# Shaping a minibinder against an OsmC family protein

The target is an OsmC family protein from Flavobacteriales, possibly a single domain of it.

Target sequence: MKAEVITKIGAEKYLMNISAGKNSIIGDEPAAKGGQEKGFNPLELLASALSSCTTATIKMFADRKEWEVEEVSVKVLFDNETKEGVSQFKKIIEIKGNLTEEQRNILHKTAHACPIQKILTGEIAIESELLP

Starting design, a 90-residue minibinder: NRRRLKRRLLRRLRRRLRRLLRRRRRRNGGKGNPEVDEEEVEHFVNVTSEVLEVASEEDMEDAVDDMEDLFILQVGDPEDVQELRRRRQQ

Predicted starting complex, target first:
Amino acid sequence: MKAEVITKIGAEKYLMNISAGKNSIIGDEPAAKGGQEKGFNPLELLASALSSCTTATIKMFADRKEWEVEEVSVKVLFDNETKEGVSQFKKIIEIKGNLTEEQRNILHKTAHACPIQKILTGEIAIESELLP
Amino acid sequence: NRRRLKRRLLRRLRRRLRRLLRRRRRRNGGKGNPEVDEEEVEHFVNVTSEVLEVASEEDMEDAVDDMEDLFILQVGDPEDVQELRRRRQQ
């Protein structure tokens, strides 16, 4: 998988325009850090990648099976302050629909196929380059 | 028995996913990283193993086929996705 995201910030603290192709969203910082709370902060953006990927994975699977899913909601809790050196994600999944217990359990396990989960549990390399 | 069936289905899945990714590399002129491809396969096989632990024995084969289809949707190239859609319409 490949992606390109451009984030721009100007003089206004800390309003960010975040774009990928034709789509854009707003980022910011909380008031406690001098921001204006007008958009997701970076940690919320990271958590939203996991929540949206998990939700989409469940929906893709269920739609192919034509299972009667009315709504999928995924809450993601992130914590890196409780255990030293450990970043923890917890996914809380609710699936509304006319589904058997077996179908619900299958969708729960299938949610682990989300590519963002694979990335977050694997080795990560970060490189940087400063343009002239 | 259930354990034997599971191992057979996962081995079959692994072979099919490897074949899909080798075909994708050939369409890209042999470019790509085989080690990255193997990581993608093993991730999906491991998740499928978890799915098979909660599926009834009579549903295990269908569940594996469904996981293969999900793999195609997530990591397949446009040709693979188009072929999947044709099969589902028939």
């Amino acid at each position: 998988m490949k992606a390109e995201v451009i984030t721009k910030i100007g003089a206004e603290k800390y309003l960010m325009n975040i774009s990928a192709g034709k789509n854009s969203i707003i980022g910011d910082e909380p008031a406690a850090k001098g921001g204006q709370e007008k958009g997701f902060n970076p940690l919320e953006l990271l958590a939203s990648a996991l929540s949206s990927c998990t939700t989409a994975t469940i929906k893709m699977f269920a739609d192919r099976k034509e299972w009667e899913v009315e709504e999928v909601s995924v809450k993601v809790l992130f914590d890196n302050e409780t255990k030293e050196g450990v970043s923890q994600f917890k996914k809380i999944i609710e699936i509304k629909g006319n589904l058997t217990e077996e179908q619900r359990n299958i969708l729960h396990k299938t949610a682990h196929a989300c590519p963002i989960q694979k990335i977050l549990t694997g080795e990560i390399a970060i490189e940087s380059e400063l343009l002239p | 028995n259930r354990r034997r069936l599971k191992r057979r289905l996962l081995r079959r899945l692994r072979r099919r996913l490897r074949r899909l990714l080798r075909r994708r590399r050939r369409r890209n002129g042999g470019k790509g990283n085989p080690e990255v491809d193997e990581e993608e396969v093993e991730h999906f096989v491991n998740v499928t193993s978890e799915v098979l632990e909660v599926a009834s024995e009579e549903d295990m084969e269908d569940a594996v086929d469904d996981m293969e289809d999900l793999f195609i949707l997530q990591v397949g190239d446009p040709e693979d996705v188009q072929e999947l859609r044709r099969r589902r319409q028939q």

The binder rests mainly on its second and third helices. From helix 2, Val47, Val51 and Val54 lie along the target helix that runs through Ile106, Lys109 and Ala113. In the connecting loop, Ser56 hydrogen-bonds to target Glu102. From helix 3, Met67 meets target Phe61, Asp66 and Asp69 form salt bridges with target Lys65 and Arg64, and Gln74 hydrogen-bonds to target Thr57.

All structures and effects on binding here are computed, and none was measured. Each step mutates the binder and is compared with the current lead, the best design up to that point.

## Where helices 2 and 3 meet the target

Step 1. What happens when Ala63, in helix 3, changes to Ile?

Result: The design ranks better and becomes the current lead. Alanine made no steady contact, whereas isoleucine brushes target Phe61, Lys65 and Ile106. Nearby, binder Val51 gains contact with target Thr110 and Ala55 with target Ile106, although His43 and Glu50 lose hydrogen bonds to target His112. The larger nonpolar side chain may help the helices settle against the target.

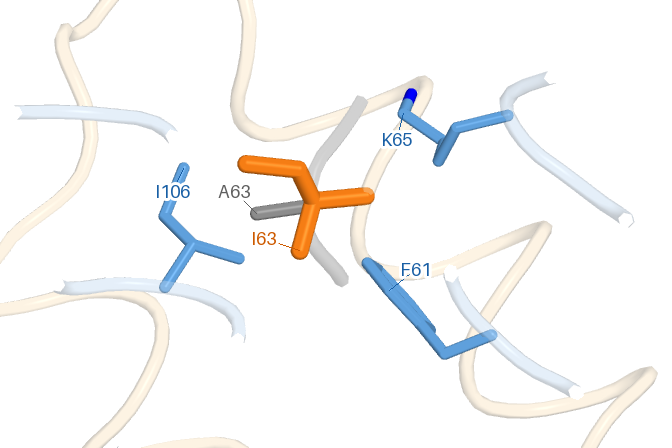
Ala63 to Ile beside target Phe61, Lys65 and Ile106, with the old side chain gray, the new one orange and target residues blue. Only one of the repeated predictions is pictured each time, with dashes for its possible hydrogen bonds; the discussion ignores those that don't recur across predictions.

Step 2. How does the design fare with Val51 to Ile in helix 2 and Gln74 to Met in helix 3?

Result: It ranks worse. Ile51 adds target Ile106 to valine's contacts with Lys109 and Thr110. Met74 lies against target Thr57, Cys114 and Pro115 but gives up glutamine's hydrogen bond to Thr57. Binder Ala55 and Leu70 also lose contacts. Either mutation could be responsible.

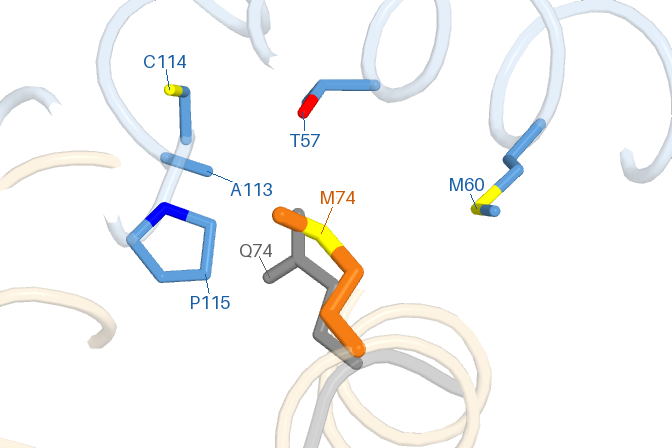
Gln74 to Met near target Thr57, Cys114 and Pro115.

Step 3. What follows from Val51 to Arg together with Asp69 to His?

Result: This pair ranks far worse, and the binder can no longer be placed reliably. Arginine brings a long, positive side chain to valine's spot beside target Lys109, while histidine removes the negative charge that paired with target Arg64. Both are plausible costs.

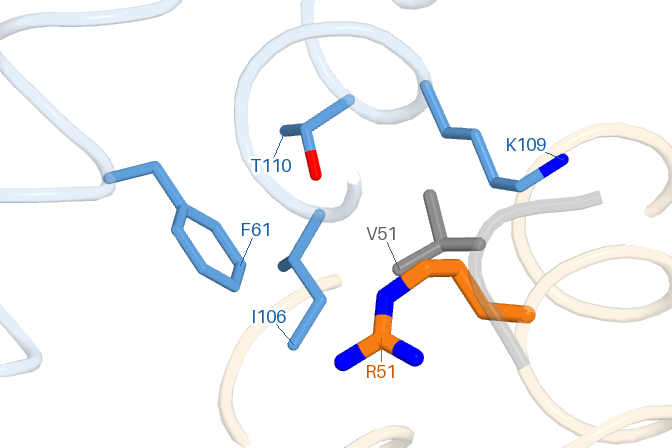
Val51 to Arg near target Ile106, Lys109 and Thr110.

Step 4. What do Glu39 to Met in helix 2 and Leu70 to Met in helix 3 do?

Result: The ranking is worse. Either residue at position 39 only grazes target Lys118. Leu70 rested on target Thr57 and Met60; methionine keeps Thr57 but trades Met60 for Phe61 and Thr110. Binder Gln74 also loses its hydrogen bond. The rearrangement around position 70 may be the cause, though it is not tested alone.

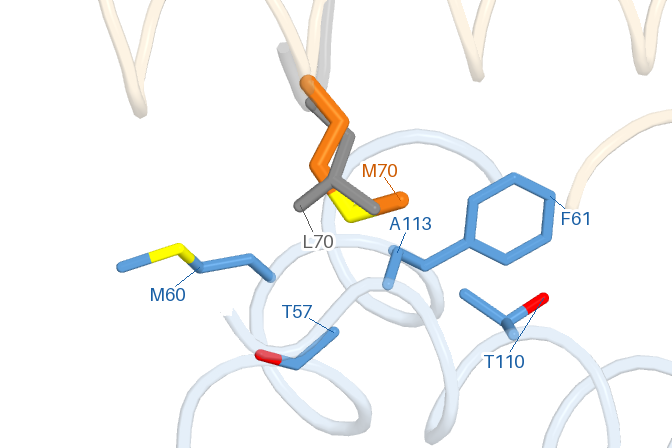
Leu70 to Met among target Thr57, Met60, Phe61 and Thr110.

Step 5. How does helix 3 respond to Met67 to Phe with Gln74 to His?

Result: The variant ranks worse. Phe67 touches target Phe61 and Thr110, as methionine did, and His74 keeps the hydrogen bond to target Thr57. However, binder Val51 shifts from target Thr110 to Ile106, and Ala55 loses its contact. A rigid ring may fit less easily than flexible methionine, but this pair cannot establish that.

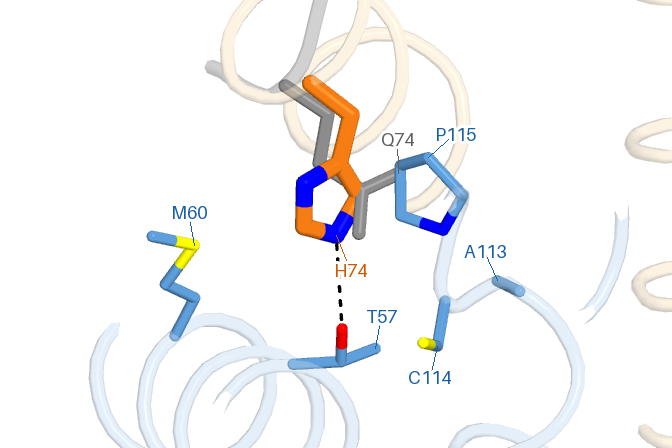
Gln74 to His near target Thr57 and Pro115.

## The connecting loop and its flanking helices

Step 6. What comes of Val51 to Ser and, in the loop, Ser56 to Val?

Result: The design ranks far worse, with no dependable bound arrangement. Serine offers less nonpolar surface where Val51 met target Lys109 and Thr110, and Val56 lacks the hydroxyl that bonded to target Glu102. Their separate effects are unknown.

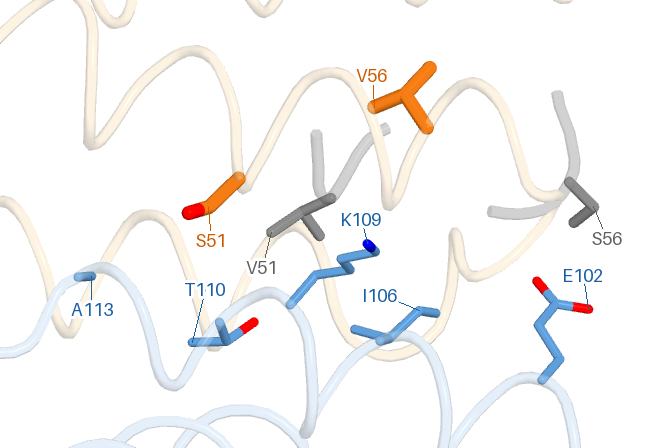
Val51 to Ser and Ser56 to Val, laid onto the earlier design's pose near target Glu102, Lys109 and Thr110.

Step 7. What about Glu50 to Gln in helix 2, combined with Ser56 to Pro?

Result: The ranking hardly moves, so the current lead stays. Gln50, like glutamate, only skims target Lys109 and His112. Proline rests against target Glu102 but loses both of serine's hydrogen bonds. Those bonds appear dispensable, which points suspicion in step 6 toward Ser51, although valine could still suit the loop poorly.

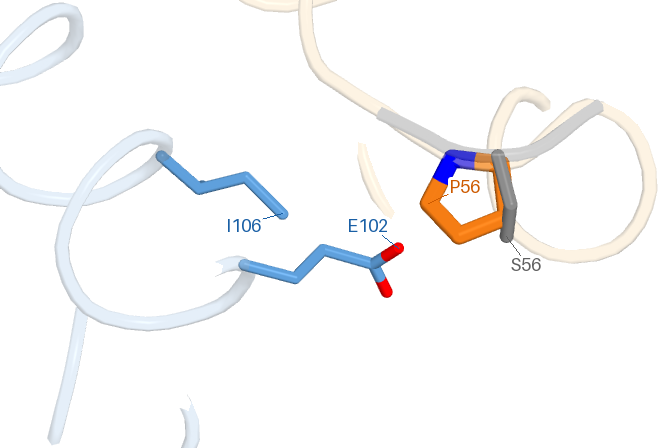
Ser56 to Pro beside target Glu102 and Ile106.

Step 8. What does Gln74 to His do by itself?

Result: It ranks about the same. Histidine preserves the hydrogen bond to target Thr57 and the contact with Pro115, and adds a bond to the backbone of target Ala113. Since histidine is tolerated alone, Phe67 is the likelier source of the loss in step 5.

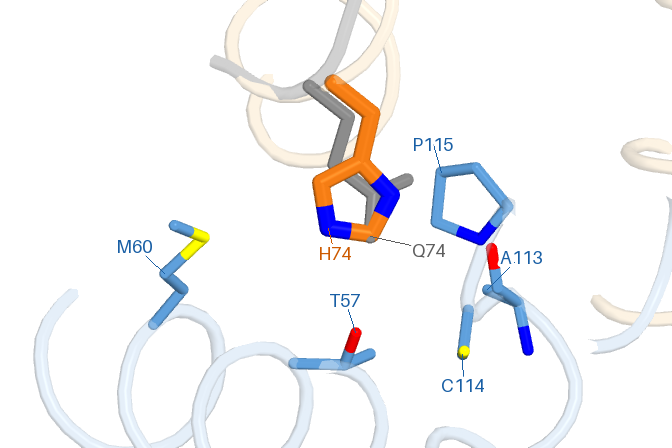
Gln74 to His near target Thr57, Ala113 and Pro115.

Step 9. How do Ala55 to Leu in the loop and Met67 to Pro in helix 3 play out?

Result: Together they rank far worse, and the modelled binding position becomes uncertain. Ala55 sat against target Ile106, where leucine may be too bulky. Proline removes the long side chain that reached target Phe61 and Thr110, and it tends to break helices. Either could explain the drop.

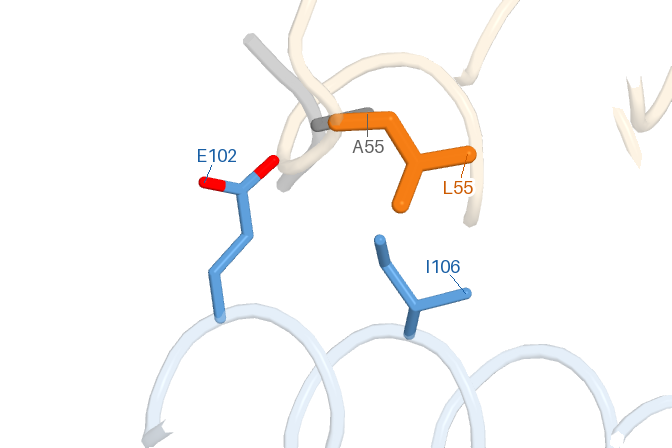
Ala55 to Leu, laid onto the earlier design's pose near target Glu102 and Ile106.

## Around the target's Pro115 and His112

Step 10. What is the effect of Val64 to Ala and Gln74 to Phe, both in helix 3?

Result: There is little change in rank. Position 64 has no steady target contact before or after. Phe74 gives up the hydrogen bond but lies against target Thr57, Ala113 and Pro115. Ring packing may substitute for that bond, so its loss alone is an unlikely explanation for step 2.

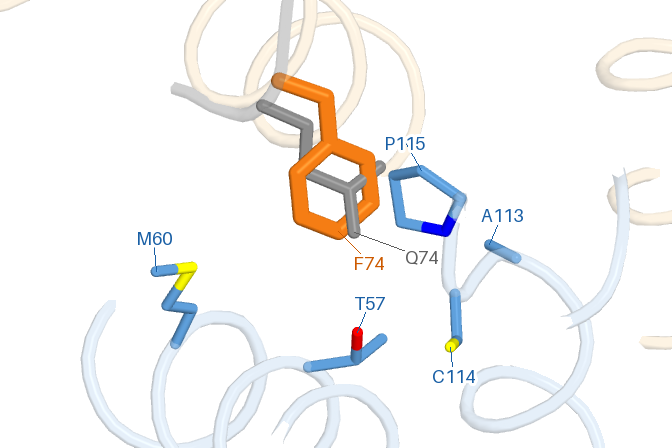
Gln74 to Phe near target Thr57, Ala113 and Pro115.

Step 11. Where does Val75 to Tyr, in helix 3, leave the design?

Result: It ranks roughly level with the current lead. Valine had no lasting target contact, while tyrosine reaches target Met1 and Pro115. Extra contact at this edge brings no clear predicted benefit.

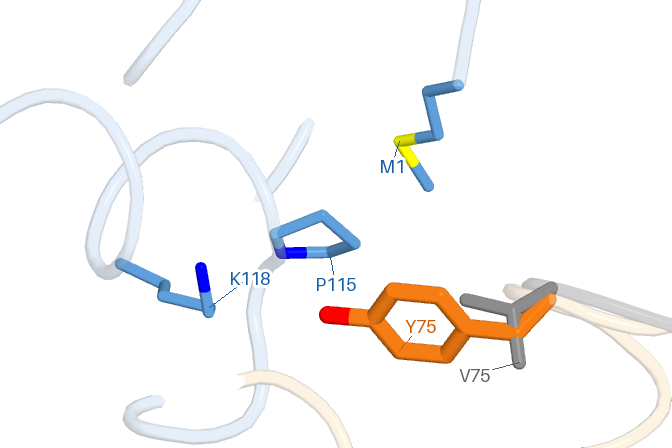
Val75 to Tyr near target Met1 and Pro115.

Step 12. What happens with Glu50 to Trp?

Result: Tryptophan ranks worse. It presses against target Lys109 and His112, which glutamate only brushed, but binder Ala55 loses target Ile106 and Leu73 loses target Met60. Because glutamine was tolerated in step 7, bulk seems a likelier problem than the missing charge.

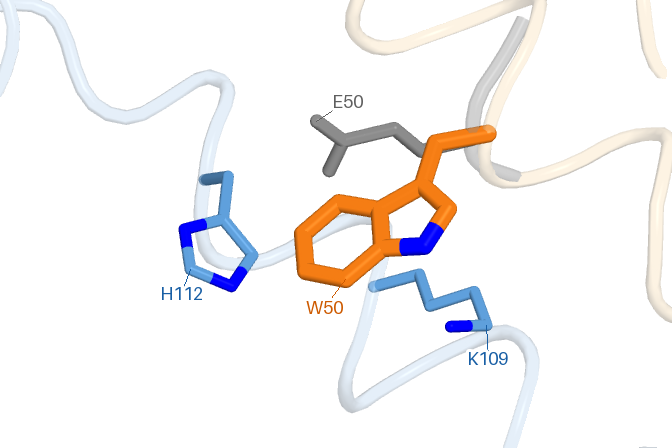
Glu50 to Trp beside target Lys109 and His112.

## The target's Arg64, Lys65 and the neighboring helix

Step 13. How does Asp66 to Glu, in helix 3, compare?

Result: The two rank about equally. The longer acid still touches target Phe61 and Lys65, but its salt bridge moves from Lys65 to Arg64. This positive patch seems to accept either pairing.

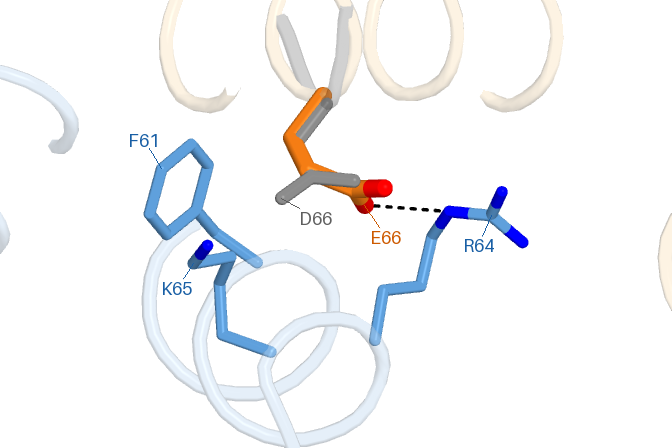
Asp66 to Glu near target Phe61, Arg64 and Lys65.

Step 14. What does Val51 to Leu do?

Result: It ranks far worse. Leucine keeps target Lys109 but exchanges Thr110 for Ile106. Binder Val54 and Ala55 both lose Ile106, and Val54 also loses target Asn105. The longer side chain probably props the end of helix 2 away from the target. Together with the Ile, Arg and Ser variants, this suggests a site closely matched to valine.

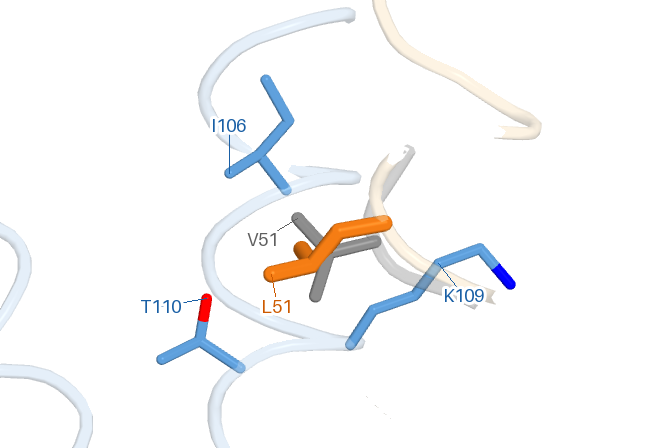
Val51 to Leu among target Ile106, Lys109 and Thr110.

Step 15. How does the loop take Ser56 to Gly?

Result: The rank is essentially unchanged. Glycine loses the side-chain hydrogen bond to target Glu102 and keeps the backbone one. As in step 7, the hydroxyl appears to contribute little.

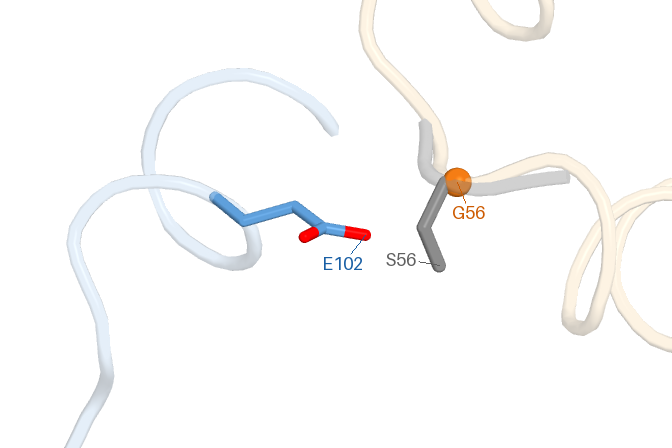
Ser56 to Gly beside target Glu102.

Step 16. What comes of Val36 to Ala in helix 2 with Asp62 to Ser in helix 3?

Result: The design ranks better and becomes the current lead. Position 36 makes no steady target contact in either form. Asp62 only grazed target Lys65, whereas serine hydrogen-bonds to it. That bond may account for the gain, but an indirect effect of Ala36 cannot be excluded.

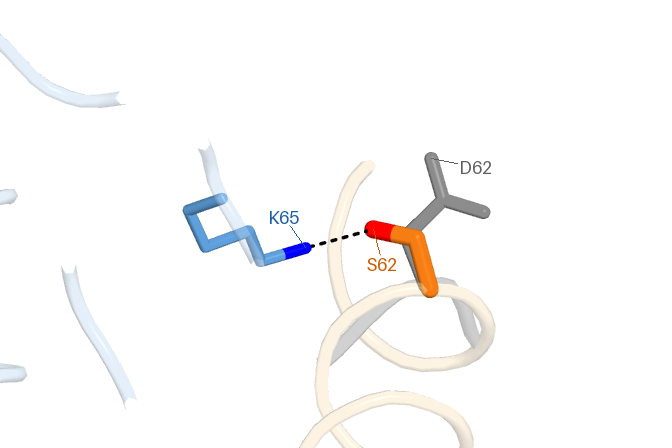
Asp62 to Ser beside target Lys65.

## What this target wants from a binder

The best design overall carries Ala63 to Ile, Val36 to Ala and Asp62 to Ser. It ranks better than the start, and its interface is predicted with confidence.

Final sequence: NRRRLKRRLLRRLRRRLRRLLRRRRRRNGGKGNPEADEEEVEHFVNVTSEVLEVASEEDMESIVDDMEDLFILQVGDPEDVQELRRRRQQ

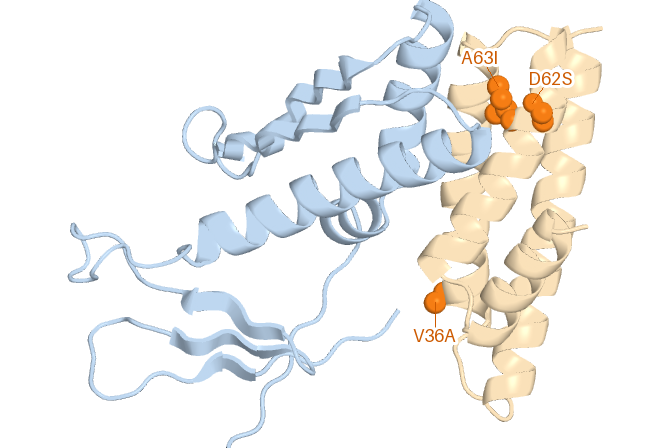
The final complex, with the target pale blue, the binder pale orange and side chains that differ from the start as orange spheres.

The predictions favor compact nonpolar side chains along the target's Ile106 to Ala113 stretch, supplied by binder Val47, Val51, Val54 and Ala55. Val51 looks especially sensitive, since every variant replacing it ranks lower, although only leucine is tested alone.

In helix 3, they favor isoleucine over alanine at position 63, and retaining Met67 against target Phe61 and Leu70 against target Thr57 and Met60. The target's Arg64 and Lys65 suit acids at binder positions 66 and 69, and possibly serine at 62. Positions 56, 74 and 75 are more forgiving.

The changes to avoid are added bulk at positions 50 and 51 and, on evidence from paired mutations, phenylalanine or proline at 67. A new contact can come at the expense of its neighbors' fit, so more contact does not by itself mean stronger predicted binding.